# A nanobody against a BlaI/MecI/CopY family regulator

## The starting design

The starting design is a 119-residue nanobody set against a BlaI/MecI/CopY family transcriptional regulator from Bacteroidota. All structures and binding outcomes here are computed from modelled complexes, not measured.

Target: MEALTKAEEQVMQALWSIGQGFVKDVLNALQPPKRGESAPAYTTISTILRILEQKGFVGHEAFGRSHRYFPKVDREDYSARSVRRVVKDYFGGSPKGLLSHFIEKEDLSMDDLDALLKVIRERQQKR

Starting binder: QVQLVESGGGLVQPGGSLRLSCAASGSTFVFASMGWYRQAPGEQRESVASMSSSGKTYYADSVKGRFTISRDNAKNTVALQMNSLKPEDTAVYYCHAFYYGEDYAPNYWGQGTQVTVSS

Predicted starting complex, target first:
Amino acid sequence: MEALTKAEEQVMQALWSIGQGFVKDVLNALQPPKRGESAPAYTTISTILRILEQKGFVGHEAFGRSHRYFPKVDREDYSARSVRRVVKDYFGGSPKGLLSHFIEKEDLSMDDLDALLKVIRERQQKR
Amino acid sequence: QVQLVESGGGLVQPGGSLRLSCAASGSTFVFASMGWYRQAPGEQRESVASMSSSGKTYYADSVKGRFTISRDNAKNTVALQMNSLKPEDTAVYYCHAFYYGEDYAPNYWGQGTQVTVSS
């Protein structure tokens, strides 16, 4: 499977945030470049959007020679599958290992853990 | 082997309705996206409507309020209810499905069904 490149994922994130847009709209919705980096060119974003469409992640509506792009895949669904891949590849298939990593880094608060426990209890109560 | 089979195309008068249906066979997976594209003569294929696995929809501006997409994930079917049809809706309509898995991400296309809106 071809994973999305970092640049492709950044474009998907921009498109998910605006819902749909022309190349210019996507370009304007990108996160600001990091220190020492320049903003990507219009033609770079146009090429990435065409690649994403070939891969099946976006579609377009034609307006003359211009294309307005939209995402075909949910951000949540993409993120869930990406997390499962990370768990599989780097944590031996154990989501506990991933959570332990965040706990060890103090990246989860007690409020975060409480919220997770409530979600788990609610799922167990739904037959 | 996944196959998409469309049905429901035909000839209809302006203002009429048609319902397109597409069934995917050969897969038990829920597709990340199912939907419809169309292509009129001399034009590029364009998205008409799509629905994600969670039920989020996209509609082209030209069909909003007239077309309704629906999905049955258990049966791997997608349908397009087309109301208030206009001559500009005349095209070949293609079913499309995209599977995004951990290891592969194939695209599937139907063979197309003709929709003609003419008085």

Numbering is sequential along each chain, with no antibody scheme, and mutations are always in the binder.

The binder's CDR1 residues A32 and S33 rest on target V73 and K72, while its Y37 and H96 hydrogen-bond to that lysine. CDR2 holds target D74 through S52 and S54. In CDR3, F98 and Y100 cover the patch around target F57, and D103 pairs with target K88. The framework lies against target E61, R68 and F70.

## CDR2 and the patch around target F57

Q: Does S54Y + F98I bring about stronger binding than the starting design?

A: No, predicted binding weakens greatly. Binder S54 hydrogen-bonds to target D74, and F98 lies across target K55, G56, F57 and V73. The variant finds no reliable placement. Tyrosine may be too long for the first site, or isoleucine too small for the second; this trial cannot say which.

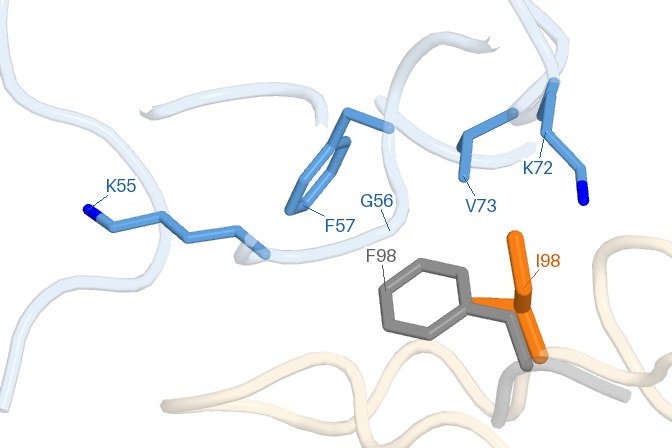
F98I beside target K55, G56, F57 and V73, with the old side chain gray, the new one orange and target residues blue. Only one of the repeated predictions is pictured each time, with dashes for its possible hydrogen bonds; only those that persist from model to model count as bonds in the text.

Q: How does K56E alter the way the binder recognises the target?

A: Predicted recognition is about as good as before, so the starting design stays. Binder K56 only grazes target D74. The glutamate hydrogen-bonds to target S46 and forms a salt bridge with target R50, but the binder sits differently, so these are not simply additions to the old interface.

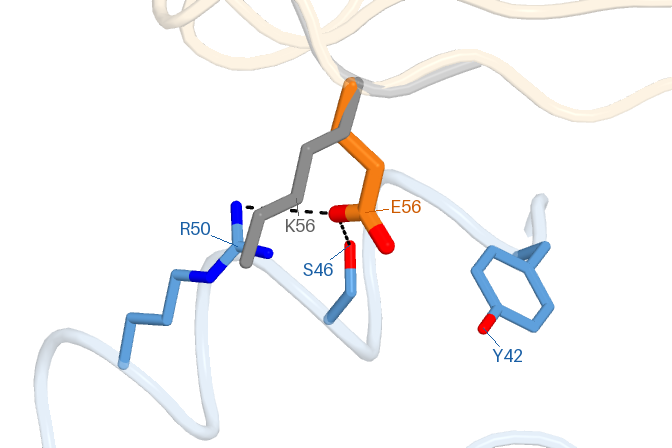
K56E with target Y42, S46 and R50, the old binder laid onto the new pose.

Q: Does S33N + Y100V + D103G + Y104R cost us anything in binding?

A: Yes, much predicted binding is lost, and no convincing complex forms. Binder S33 rests on target K72, Y100 packs against target M1, F57, Y78 and R81, and Y104 skims target M1. Glycine also removes the charge that pairs D103 with target K88. No single mutation can be blamed.

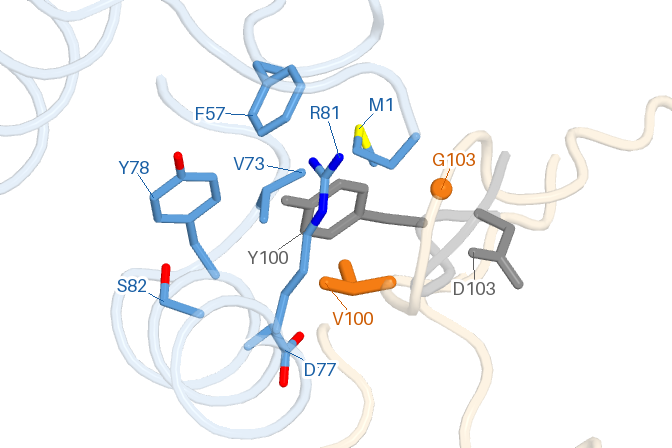
Y100V and D103G near target M1, F57, Y78 and R81.

Q: How would you characterise the impact of V30I + S33T + K56Y + Y100L on the bound state?

A: The modelled bound state is heavily destabilised, with no dependable arrangement. Binder V30 and K56 only brush target R81 and D74, so suspicion falls more on the established contacts at 33 and 100, though neither is tested alone here.

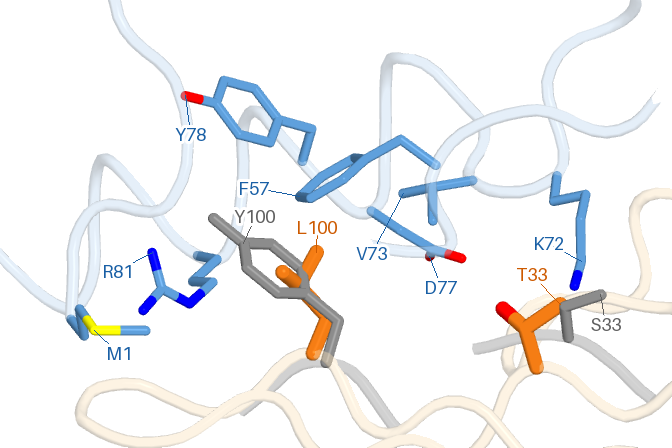
Y100L and S33T with target F57, K72, V73, Y78 and R81.

Q: Does Y100E bring about stronger binding than the best design so far?

A: No, predicted binding falls sharply, and the binder has no clear placement. Although target R81 offers a positive charge, Y100 also covers the rings of target F57 and Y78. A carboxylate probably suits that greasy surface poorly.

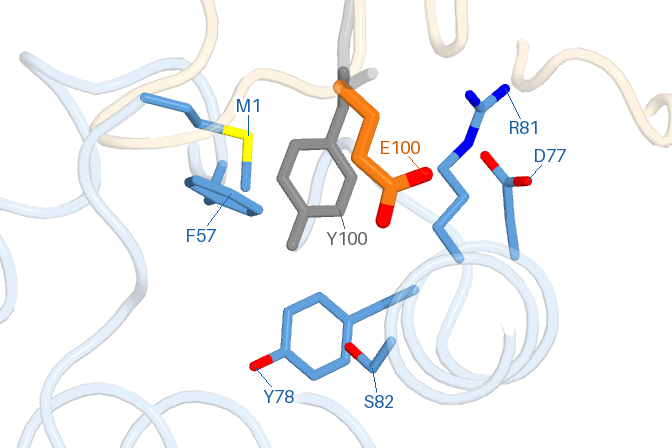
Y100E near target F57, Y78 and R81, the variant laid onto the earlier pose.

## CDR1 and the CDR3 tip

Q: How does S33T alter recognition of the target?

A: Predicted recognition becomes far worse, with no trustworthy complex. Threonine keeps the hydroxyl and adds only a methyl branch, suggesting that binder position 33 has little room against target K72. This mutation alone could account for the earlier result with V30I + S33T + K56Y + Y100L.

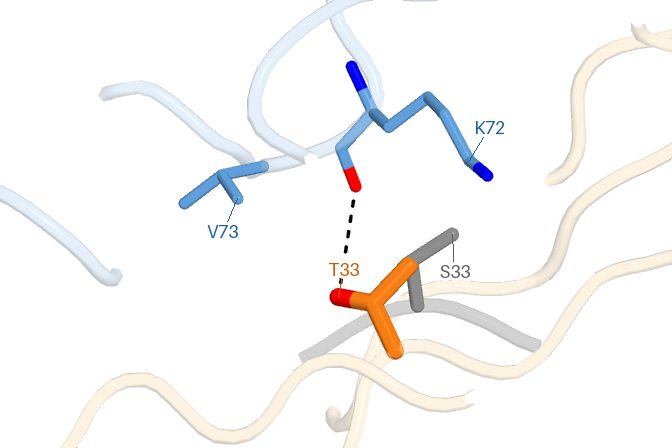
S33T beside target K72 and V73.

Q: Does A32S cost us anything in binding?

A: No, it brings a large predicted gain and is carried forward. Serine keeps alanine's contact with target V73 and adds a hydrogen bond to target D77. A small hydroxyl plausibly suits this border between nonpolar and acidic surface. Elsewhere, binder E46 bonds to the backbone of target A62, and binder S50 settles against target F70.

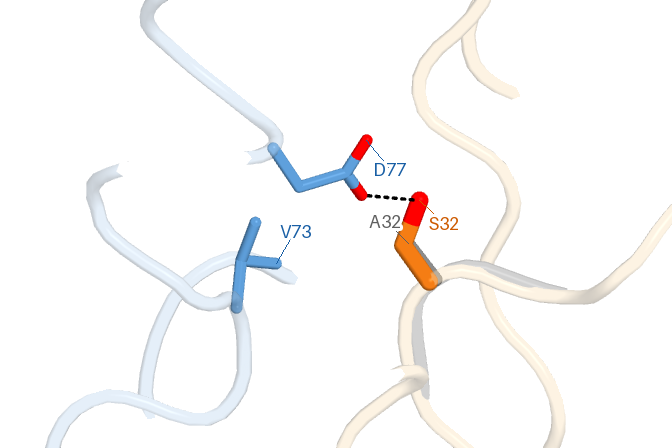
A32S beside target V73 and D77.

Q: What is the impact of G101L + E102A on the bound state?

A: The modelled bound state is much less stable than with A32S alone. Binder G101 and E102 both hydrogen-bond through their backbones to target R85. Leucine makes no lasting contact, and alanine merely rests on R85, giving up glutamate's contact with target R84. Framework bonds to target H60, A62 and H67 also vanish. The loop may need glycine's flexibility, the acid, or both.

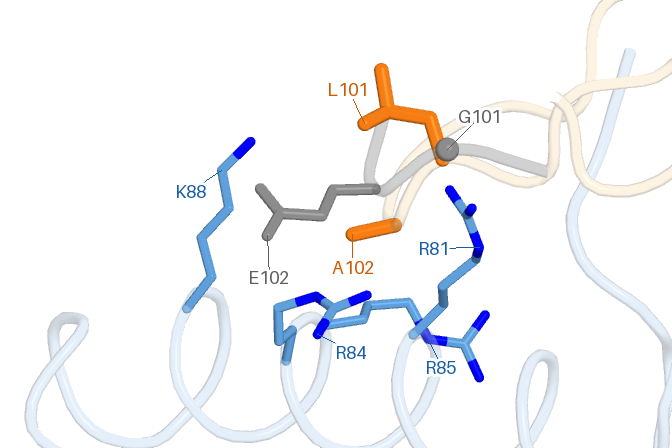
G101L and E102A near target R81, R84, R85 and K88.

Q: Does S32G + G101E bring about stronger binding than the best design so far?

A: No, predicted binding is far weaker. Glycine at 32 gives up the packing on target V73 and the bond to target D77. Glutamate at 101 loses the backbone bond to target R85 and scarcely reaches target R81, so an acid near arginines does not guarantee a salt bridge. The same framework bonds disappear, and either mutation could be responsible.

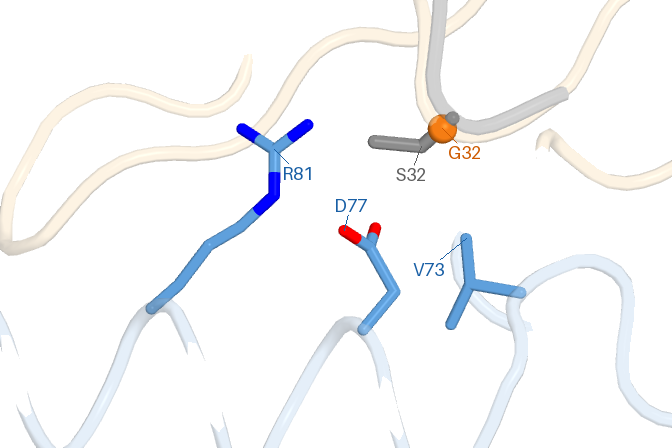
S32G beside target V73, D77 and R81.

Q: How does S33P + A105D alter recognition of the target?

A: Predicted recognition worsens severely, leaving no credible placement. Binder A105 has only glancing contact with target M1 and K55, whereas S33 sits against target K72. Proline's rigid ring could well disturb that tight spot, though the aspartate may contribute.

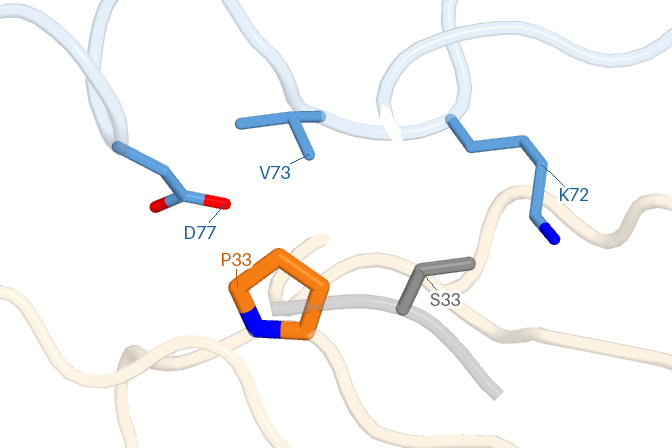
S33P near target K72, V73 and D77.

Q: Does Y100L + E102D cost us anything in binding?

A: No, it gains predicted binding, and both mutations join A32S. Leucine keeps tyrosine's packing on target F57, Y78 and R81, so the ring is dispensable, although the backbone bond to R81 goes. The shorter acid at 102 forms a salt bridge with target R84, and its backbone now bonds to target R81 as well as R85. Binder G101 also bonds to R81, and binder K56 pairs with target D74. Binder S53 takes over the bond to target D77 from S32. The two mutations share the credit.

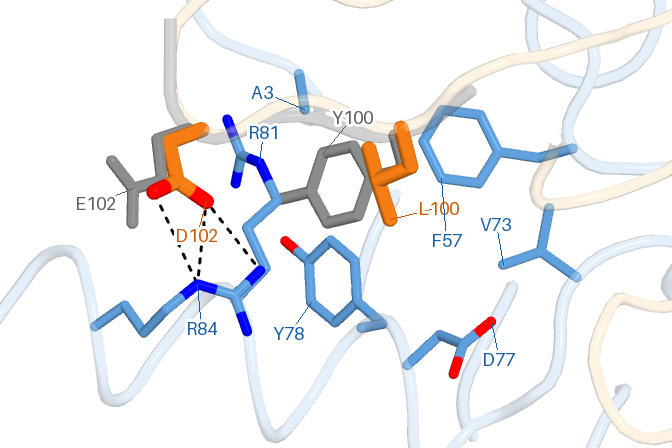
Y100L and E102D with target F57, Y78, R81 and R84.

## Around target D74, K55 and the arginines

Q: How would you characterise the impact of S52T + Y59F + A105Y + P106E on the bound state?

A: The modelled bound state is stabilised, and all four mutations are carried forward. Threonine keeps the hydrogen bond to target D74 and adds packing against it. Where alanine only grazes target K55, tyrosine spreads across target E2, K55 and F57. Binder F59 hardly meets the target, and E106 has no persistent contact. Framework bonds to target H60 and A62 are lost. The added packing is a plausible cause of the gain, but no mutation is isolated.

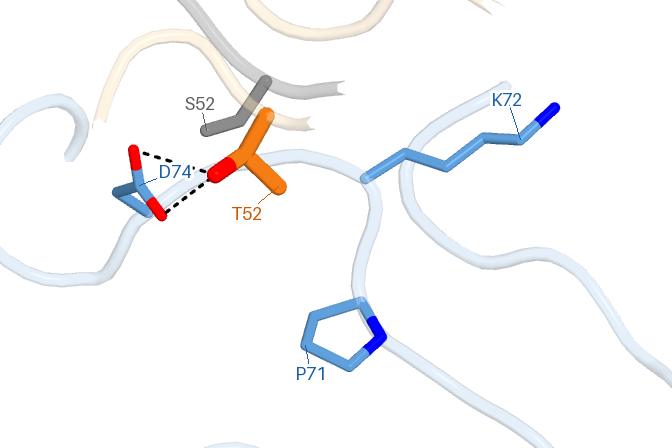
S52T beside target P71, K72 and D74.

Q: Does D102E + Y105S bring about stronger binding than the best design so far?

A: No, predicted binding weakens. Glutamate keeps the salt bridge with target R84 but loses the backbone bond to target R81, and binder D103 loses its pairing with target R85. Serine is too small to cover target E2, K55 and F57 as tyrosine does. Either change could explain the decline.

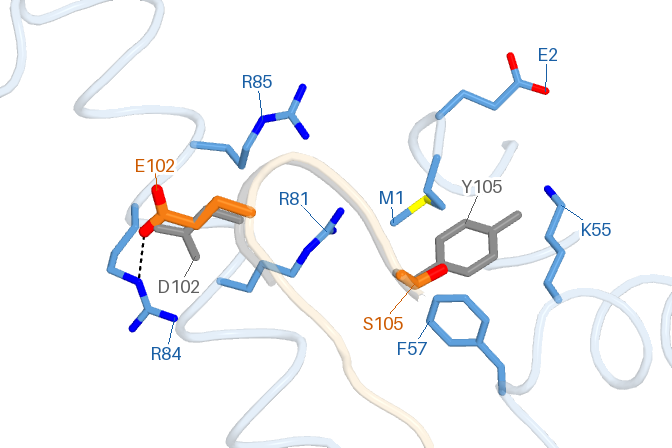
D102E and Y105S with target E2, K55, F57, R81, R84 and R85.

Q: How does F98W + G101Y alter recognition of the target?

A: Predicted recognition is far worse. Tryptophan still covers target G56, F57 and V73, and adds a hydrogen bond to the backbone of target K55. Tyrosine at 101, however, loses glycine's backbone bond to target R81. Packing also slips at target V73, F70 and E61, from binder S32, S50 and A60. Extra bulk at either position may unseat the binder.

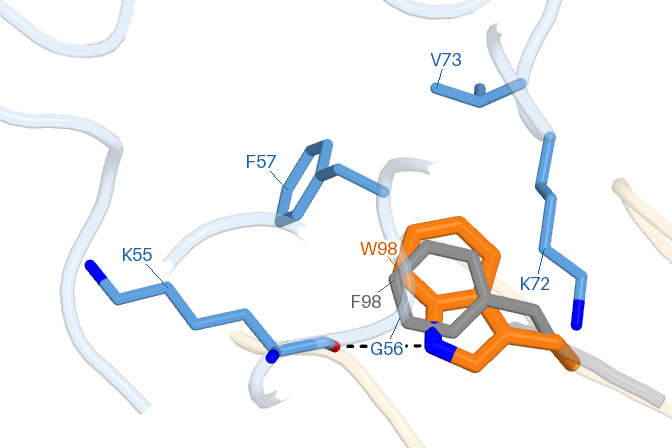
F98W beside target K55, G56, F57 and V73.

Q: Does L100R + N107Y cost us anything in binding?

A: Yes, the predicted loss is large. Arginine still lies along target F57, Y78 and R81, but drops target V73 and brings a positive charge beside R81. Tyrosine gives up asparagine's hydrogen bond to the backbone of target K55. Binder D102 gains a salt bridge with target R81, while G101 loses its bond there. Either mutation may be at fault.

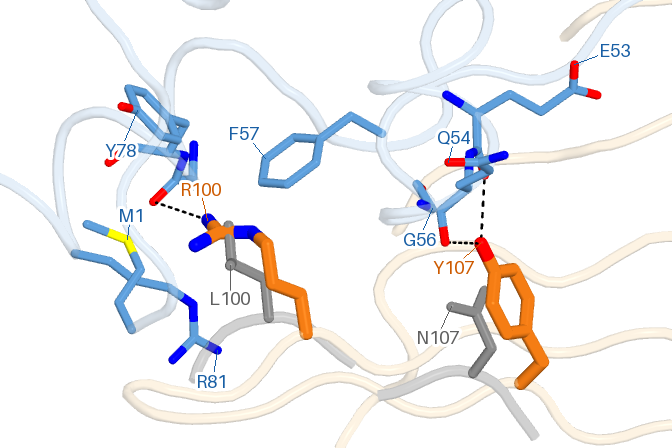
L100R and N107Y near target Q54, G56, F57, Y78 and R81.

## What this target wants

The best design overall carries A32S + S52T + Y59F + Y100L + E102D + A105Y + P106E. Its modelled interface is confident, and it is predicted to bind far better than the start.

Final binder: QVQLVESGGGLVQPGGSLRLSCAASGSTFVFSSMGWYRQAPGEQRESVASMTSSGKTYFADSVKGRFTISRDNAKNTVALQMNSLKPEDTAVYYCHAFYLGDDYYENYWGQGTQVTVSS

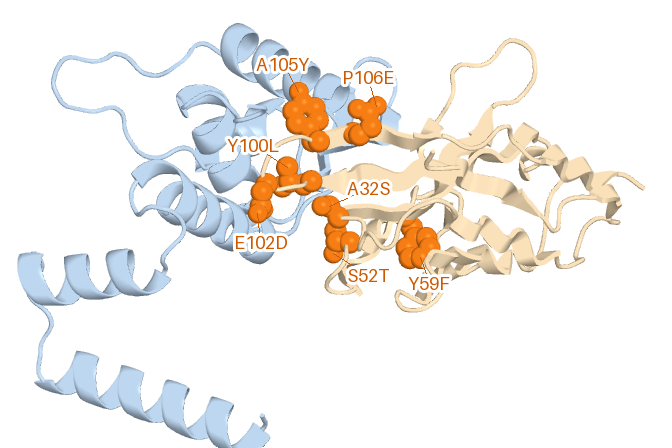
The whole final complex, with the target pale blue, the binder pale orange and the side chains that differ from the start as orange spheres.

The predictions favor nonpolar cover for target F57, V73 and Y78, supplied by binder F98 and L100, with Y105 extending it toward target E2 and K55. They favor acids at binder 102 and 103, facing target R84, R85 and K88, and hydroxyls at binder 52 to 54, facing target D74 and D77. The best design also keeps binder Y37 and H96 on target K72, and N107 on the backbone of target K55.

Small residues seem to matter too. Serine at binder 32 is the clearest single gain, and serine at 33 is best left alone, since even threonine is strongly disfavored. Every variant that replaces binder G101 fares far worse, although each carries another mutation. The predictions argue against an acid at binder 100 and, less conclusively, against arginine there or replacing F98.